User: The target is a bacterial SiaC family regulatory phosphoprotein domain-containing protein.

Target sequence: MTRFSVQATSSSPHIEFDPETMSFEIKGESYPENCWAFYGPMFDWLETFFSGINGDRVEINMEILYFNSSSSKTFMDFFDMLDDQAEQGNNIVVNWRYHEENESAMECGEEFMEDVSCIKFNLVEFNDESEC

Starting minibinder: SKTIAELAREFLEEAVRENAPVQARYRGWEVDVVYDSEEDLTIIEAFSRKYDELFSISRRKGKLSIESSIPVDKFSPEVKEAFEEVLKLFN

Modelled complex:
């Protein structure tokens, strides 16, 4: 299965899902004009990917500086899908990375963490000196 | 208390005045308003976390566009009412 890769723009994030390493990244800002068109292919890819794994560890690193309501809905749908996969026996870890000065991203991460039940959801604060 | 449409109207006025997006959470809703005078663009998005239902209404250079997470005729009554009232702001 080939990796899923999308280049960042000023209004949409970089997405890099590597099925060989099981390491997934979503990074940038998210307010695409058509959220369905942007994220739809990602969900199609994920459906195929999860159909081919069982009992595997998947790590998702998210670092979103700003996102609109439609992206927030999309992220809820994404986390619901991940929760279902964790219920089926996959080890799903989400690292929600936020800059220490970005209070809004931190609060959104806390709300997403409260909404999930089966995945391991980590709030990961960073600053300019600790950037990866 | 305020309706989602009243909040959206206030946020639109603020977005126009500040020439900046306005985003807030209110009683289990997420509301985003974008105004861009150069593109003649207005966007109002609202997401109900309680019902897991979202609508996005935009107008660009006079052209109206509506997007939703489910068909609008299938919205929960509370969300459908909010949608219909927010749509009136684009008159």

Model: All structures and binding outcomes here are computed, not measured.

User: Is the binder mutant with E to H at position 30, D to Q at 32 and E to H at 45 an upgrade or a downgrade?

Model: A large predicted downgrade. The original residues hydrogen-bond to target S69, S70 and S72. The mutant has no reliable modelled placement, and no single mutation can be blamed.

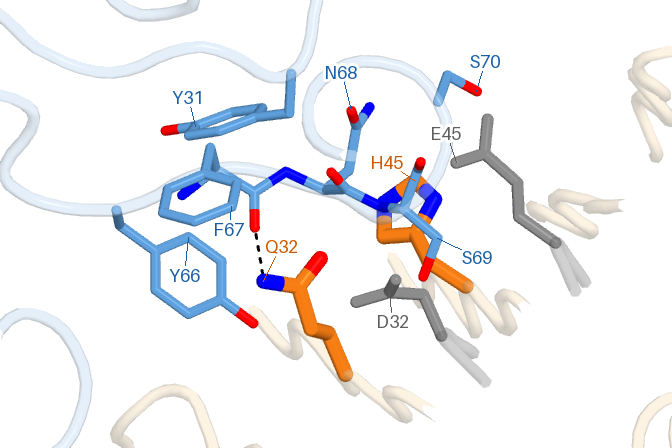
D to Q at 32 and E to H at 45, with old side chains gray, new ones orange and target residues, including N68, S69 and S70, blue. The close-ups each come from a single predicted structure, whose polar contacts are dashed; the description keeps to bonds found in a majority of the models.

User: Where does Q to N at position 23, with E to M at 45 and R to E at 49, stand against the parent?

Model: Far behind in predicted binding. In the parent, Q23 touches target Y66 and F67, E45 bonds to target S70, and R49 pairs with target D115. The mutant's pose is uncertain, and the three effects cannot be separated.

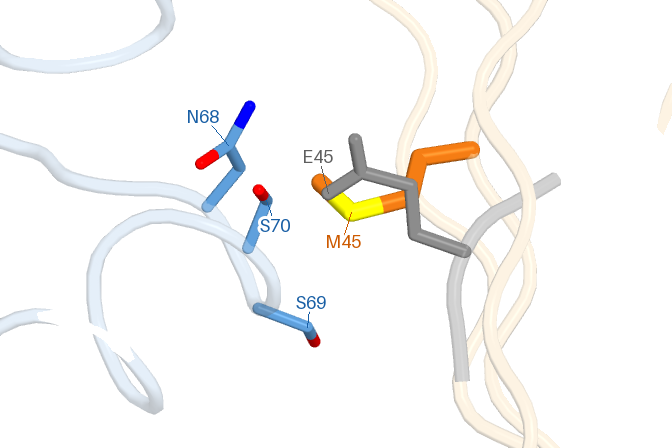
E to M at 45, beside target N68, S69 and S70.

User: Following E to N at position 45 alone, how does the binder compare?

Model: It is predicted to bind worse, with no dependable pose. E45 hydrogen-bonds to both the backbone and side chain of target S70, which shorter, neutral asparagine probably cannot match.

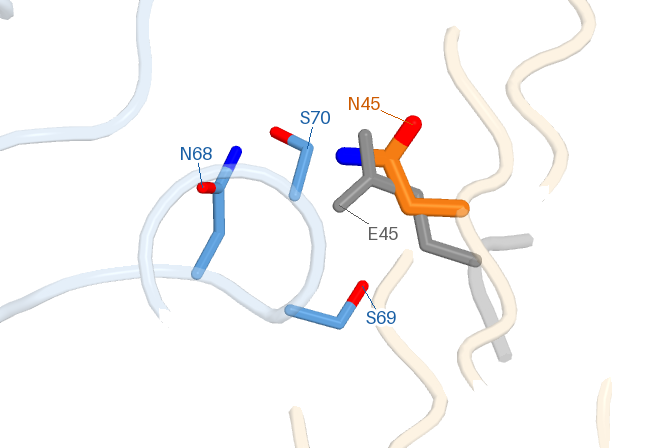
E to N at 45, near target N68, S69 and S70.

User: Should I worry that E to M at position 30 might wreck binding?

Model: No, predicted binding improves greatly, and this becomes the parent. Glutamate hydrogen-bonds to target S72 but sits near the target's negative E111. Methionine, on the binder's second strand, keeps the backbone bond to target S69 and nestles against F67, S69 and S72. Better packing and less repulsion probably both help. Binder R25 also gains a salt bridge to target E107.

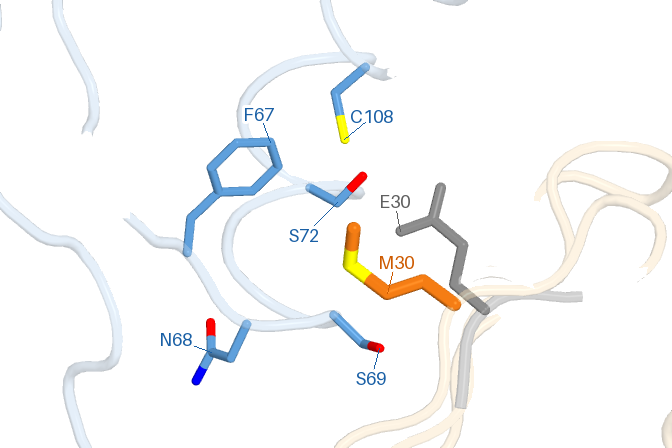
E to M at 30, among target F67, S69, S72 and C108.

User: Is R to K at position 25 an upgrade or a downgrade?

Model: A predicted downgrade. From the binder's first strand, arginine pairs with target E107 and E111 and rests on C108. Lysine loses E107, suggesting that arginine's broader charged tip is better at spanning both glutamates.

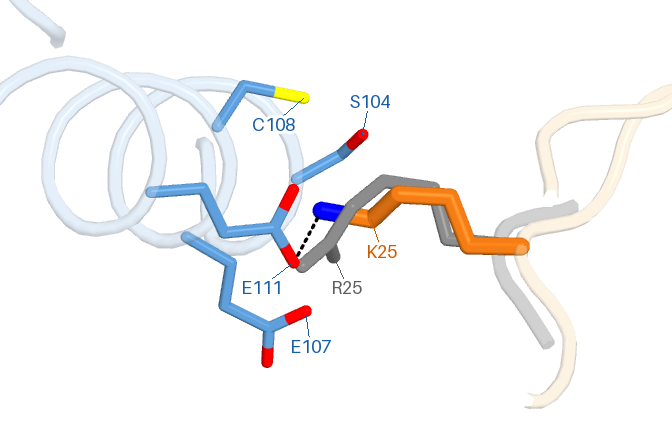
R to K at 25, facing target E107, C108 and E111.

User: Where does R to Y at position 25, with F to D at 47 and D to I at 52, stand?

Model: Far behind the parent, by prediction. It removes the charges that pair with target E107, E111 and K73, plus a ring lying against target S72, K73 and M76. Any of these could matter, and the mutant cannot be placed confidently.

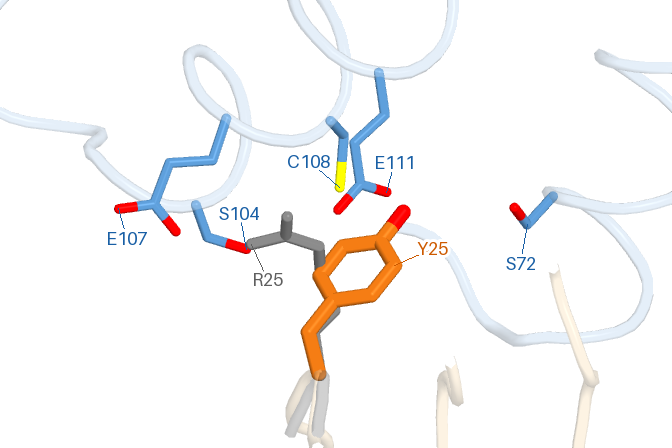
R to Y at 25, laid onto the parent's pose near target E107, C108 and E111.

User: After D to R at position 52, how does binding compare?

Model: It is predicted to be comparable, so the parent stays. This fourth-strand residue gives up its salt bridge to target K73 for one to D80, plus contact with M76, apparently an even trade.

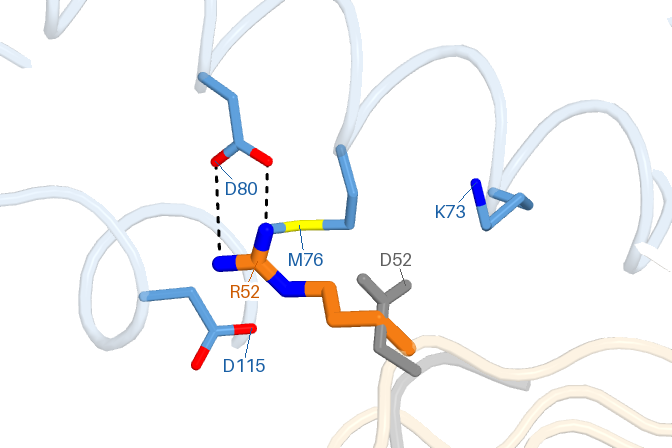
D to R at 52, with target K73, M76, D80 and D115.

User: Should I be concerned about M to G at position 30?

Model: Yes, binding is predicted to worsen sharply. The backbone bond to target S69 survives, but packing against F67, S69 and S72 vanishes, which points to the value of methionine's side chain.

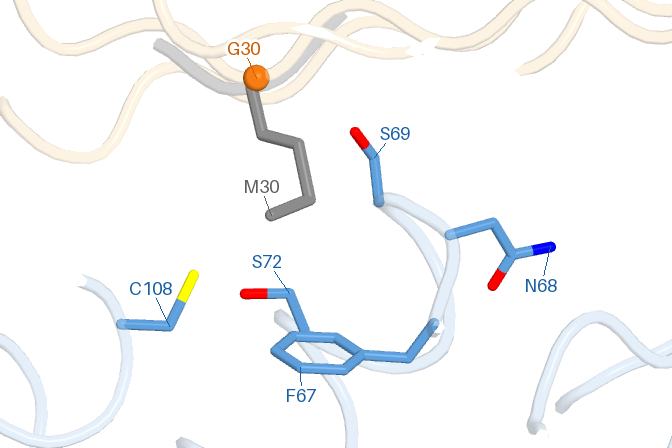
M to G at 30, beside target F67, S69 and S72.

User: Is F to L at position 47 an upgrade or a downgrade?

Model: Neither; a predicted sideways move, and it is not kept. Leucine on the third strand still meets target S72 and K73 but loses S69 and M76. New contacts from binder M30 and E45 may compensate.

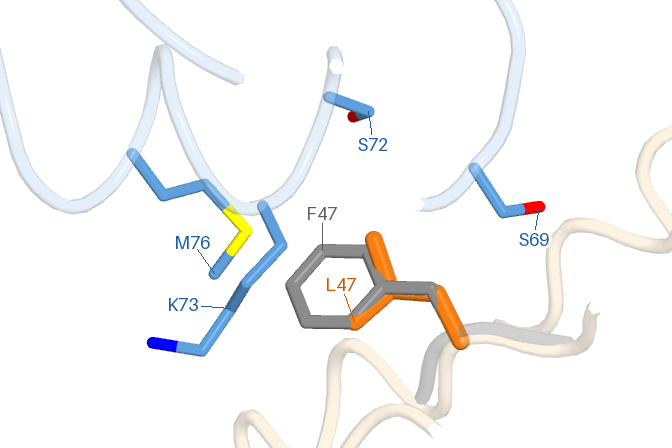
F to L at 47, with target S69, S72, K73 and M76.

User: Where does M to L at position 30, with F to W at 47 and L to F at 54, stand?

Model: Far behind the parent in the predictions, with no trustworthy pose. All three original residues lie against the target helix carrying S69. Larger rings might crowd it, but this mutant cannot isolate a cause.

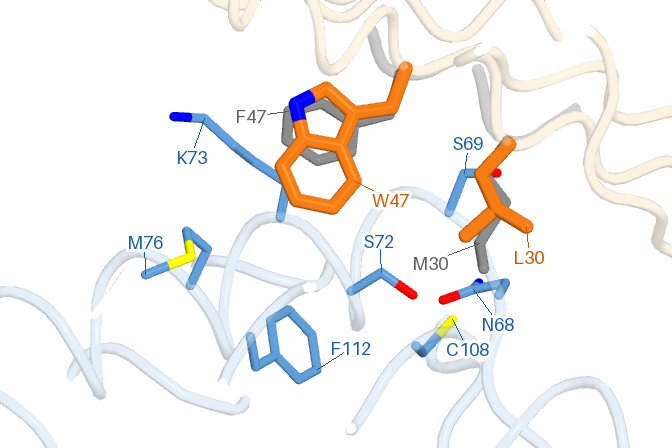
F to W at 47 and M to L at 30, near target S69, S72, K73 and M76.

User: Following M to L at position 30 alone, how does the binder compare?

Model: It is predicted to bind much worse. Leucine holds on to target S69 but loses F67 and S72, and binder R25 loses target C108. Being hydrophobic seems insufficient here; methionine's long, unbranched shape probably fits better.

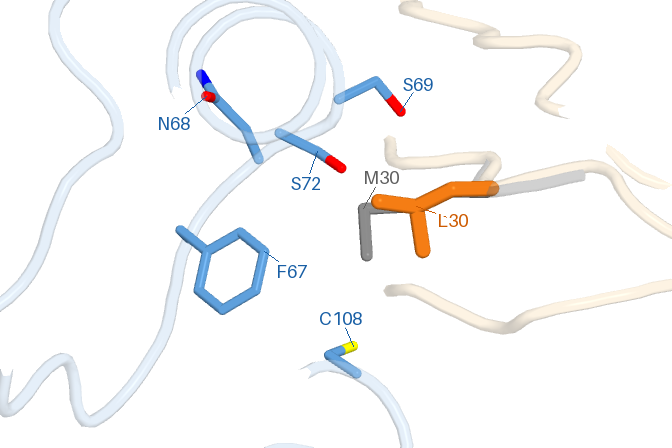
M to L at 30, among target F67, S69, S72 and C108.

User: I'm worried P to R at position 21 might wreck binding. Should I be?

Model: No, predicted binding hardly changes, and the parent stays. Proline on the first strand only grazes target Y66, whereas arginine hydrogen-bonds to it and lies against both Y31 and Y66. The added contacts bring no clear benefit.

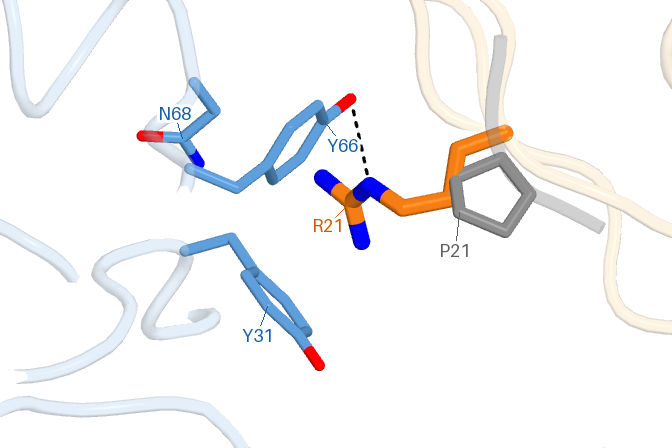
P to R at 21, beside target Y31, Y66 and N68.

User: Is combining P to R at position 21, F to L at 47 and D to R at 52 an upgrade or a downgrade?

Model: A predicted upgrade, and the new parent, although each mutation alone is neutral. R21 meets target Y31 and Y66, L47 covers target S72, K73 and M76, and R52 now pairs with target D115 as well as D80. Perhaps the smaller leucine gives R52 room, but the credit belongs to the combination.

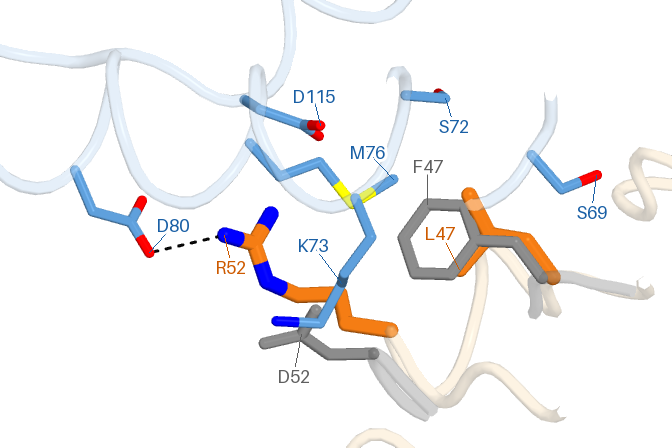
F to L at 47 and D to R at 52, with target K73, M76, D80 and D115.

User: Where does reverting R to P at position 21 stand?

Model: Level with the parent in predicted binding, so R21 stays. Contact with target Y31 and Y66 is lost at this position without evident cost, suggesting that L47 and R52 together carry the preceding gain.

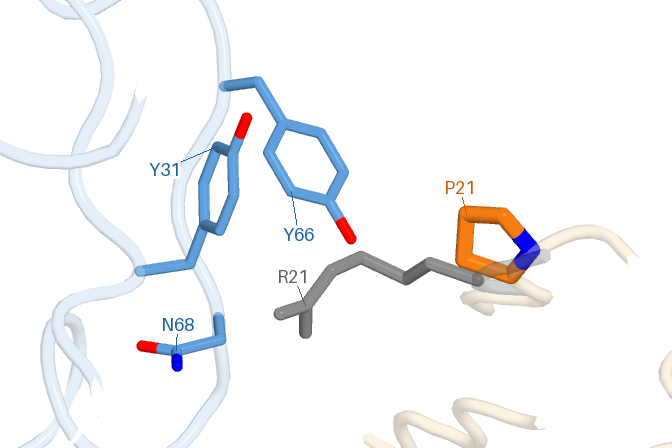
R to P at 21, near target Y31, Y66 and N68.

User: Following S to I at position 56, how does the binder compare?

Model: It is predicted to bind better and becomes the parent. Serine on the fourth strand makes no lasting contact, and isoleucine only brushes target S70. However, binder E45 gains packing and a hydrogen bond with target N68, so isoleucine may act indirectly, by steadying the sheet or positioning E45.

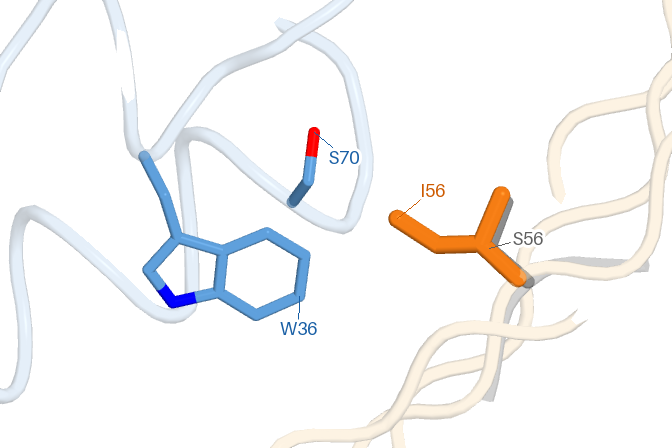
S to I at 56, with target W36 and S70.

User: Should I worry about E to K at position 45?

Model: Yes, predicted binding is far worse, and the pose is uncertain. Glutamate hydrogen-bonds to target N68 and S70, including the S70 backbone. Lysine's positive tip cannot accept hydrogen bonds, which probably breaks that network.

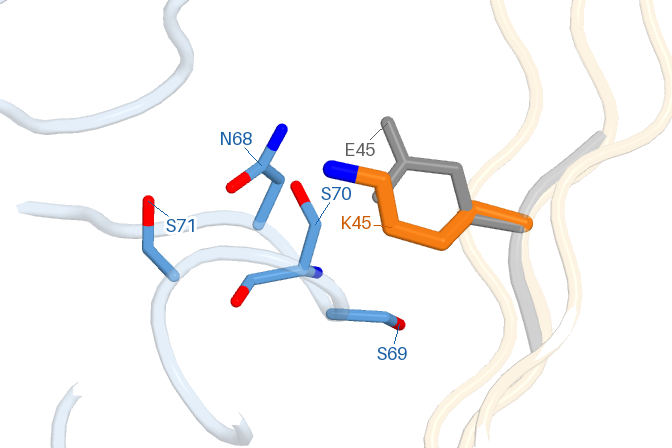
E to K at 45, laid onto the parent's pose near target N68, S69 and S70.

User: Which design is best overall, and what does this target want from a binder?

Model: The best carries R21, M30, L47, R52 and I56, and is predicted to bind far better than the start, with a confidently modelled interface.

Final sequence: SKTIAELAREFLEEAVRENARVQARYRGWMVDVVYDSEEDLTIIEALSRKYRELFIISRRKGKLSIESSIPVDKFSPEVKEAFEEVLKLFN

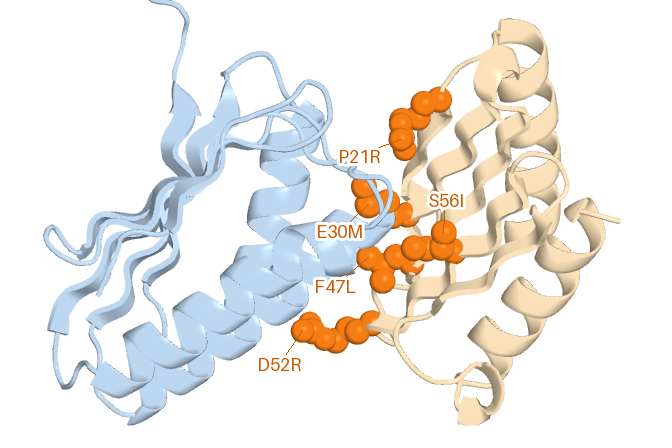
The whole final complex, with the target pale blue, the binder pale orange and side chains that differ from the start as orange spheres.

The predictions favor a binder sheet that grips target residues Y66 through S70. Binder position 30 does best with methionine, packed against target F67, and position 45 with glutamate, bonded to target N68 and S70. Binder Q23 and D32 add hydrogen bonds and L54 adds packing, though none is varied alone.

Around that center, the predictions favor arginines facing the target's acidic patches: at binder position 25 for target E107 and E111, and at 52, together with leucine at 47, for target D80 and D115. Isoleucine suits binder position 56, while 21 accepts proline or arginine. They disfavor glutamate, glycine or leucine at 30, asparagine or lysine at 45, and lysine at 25.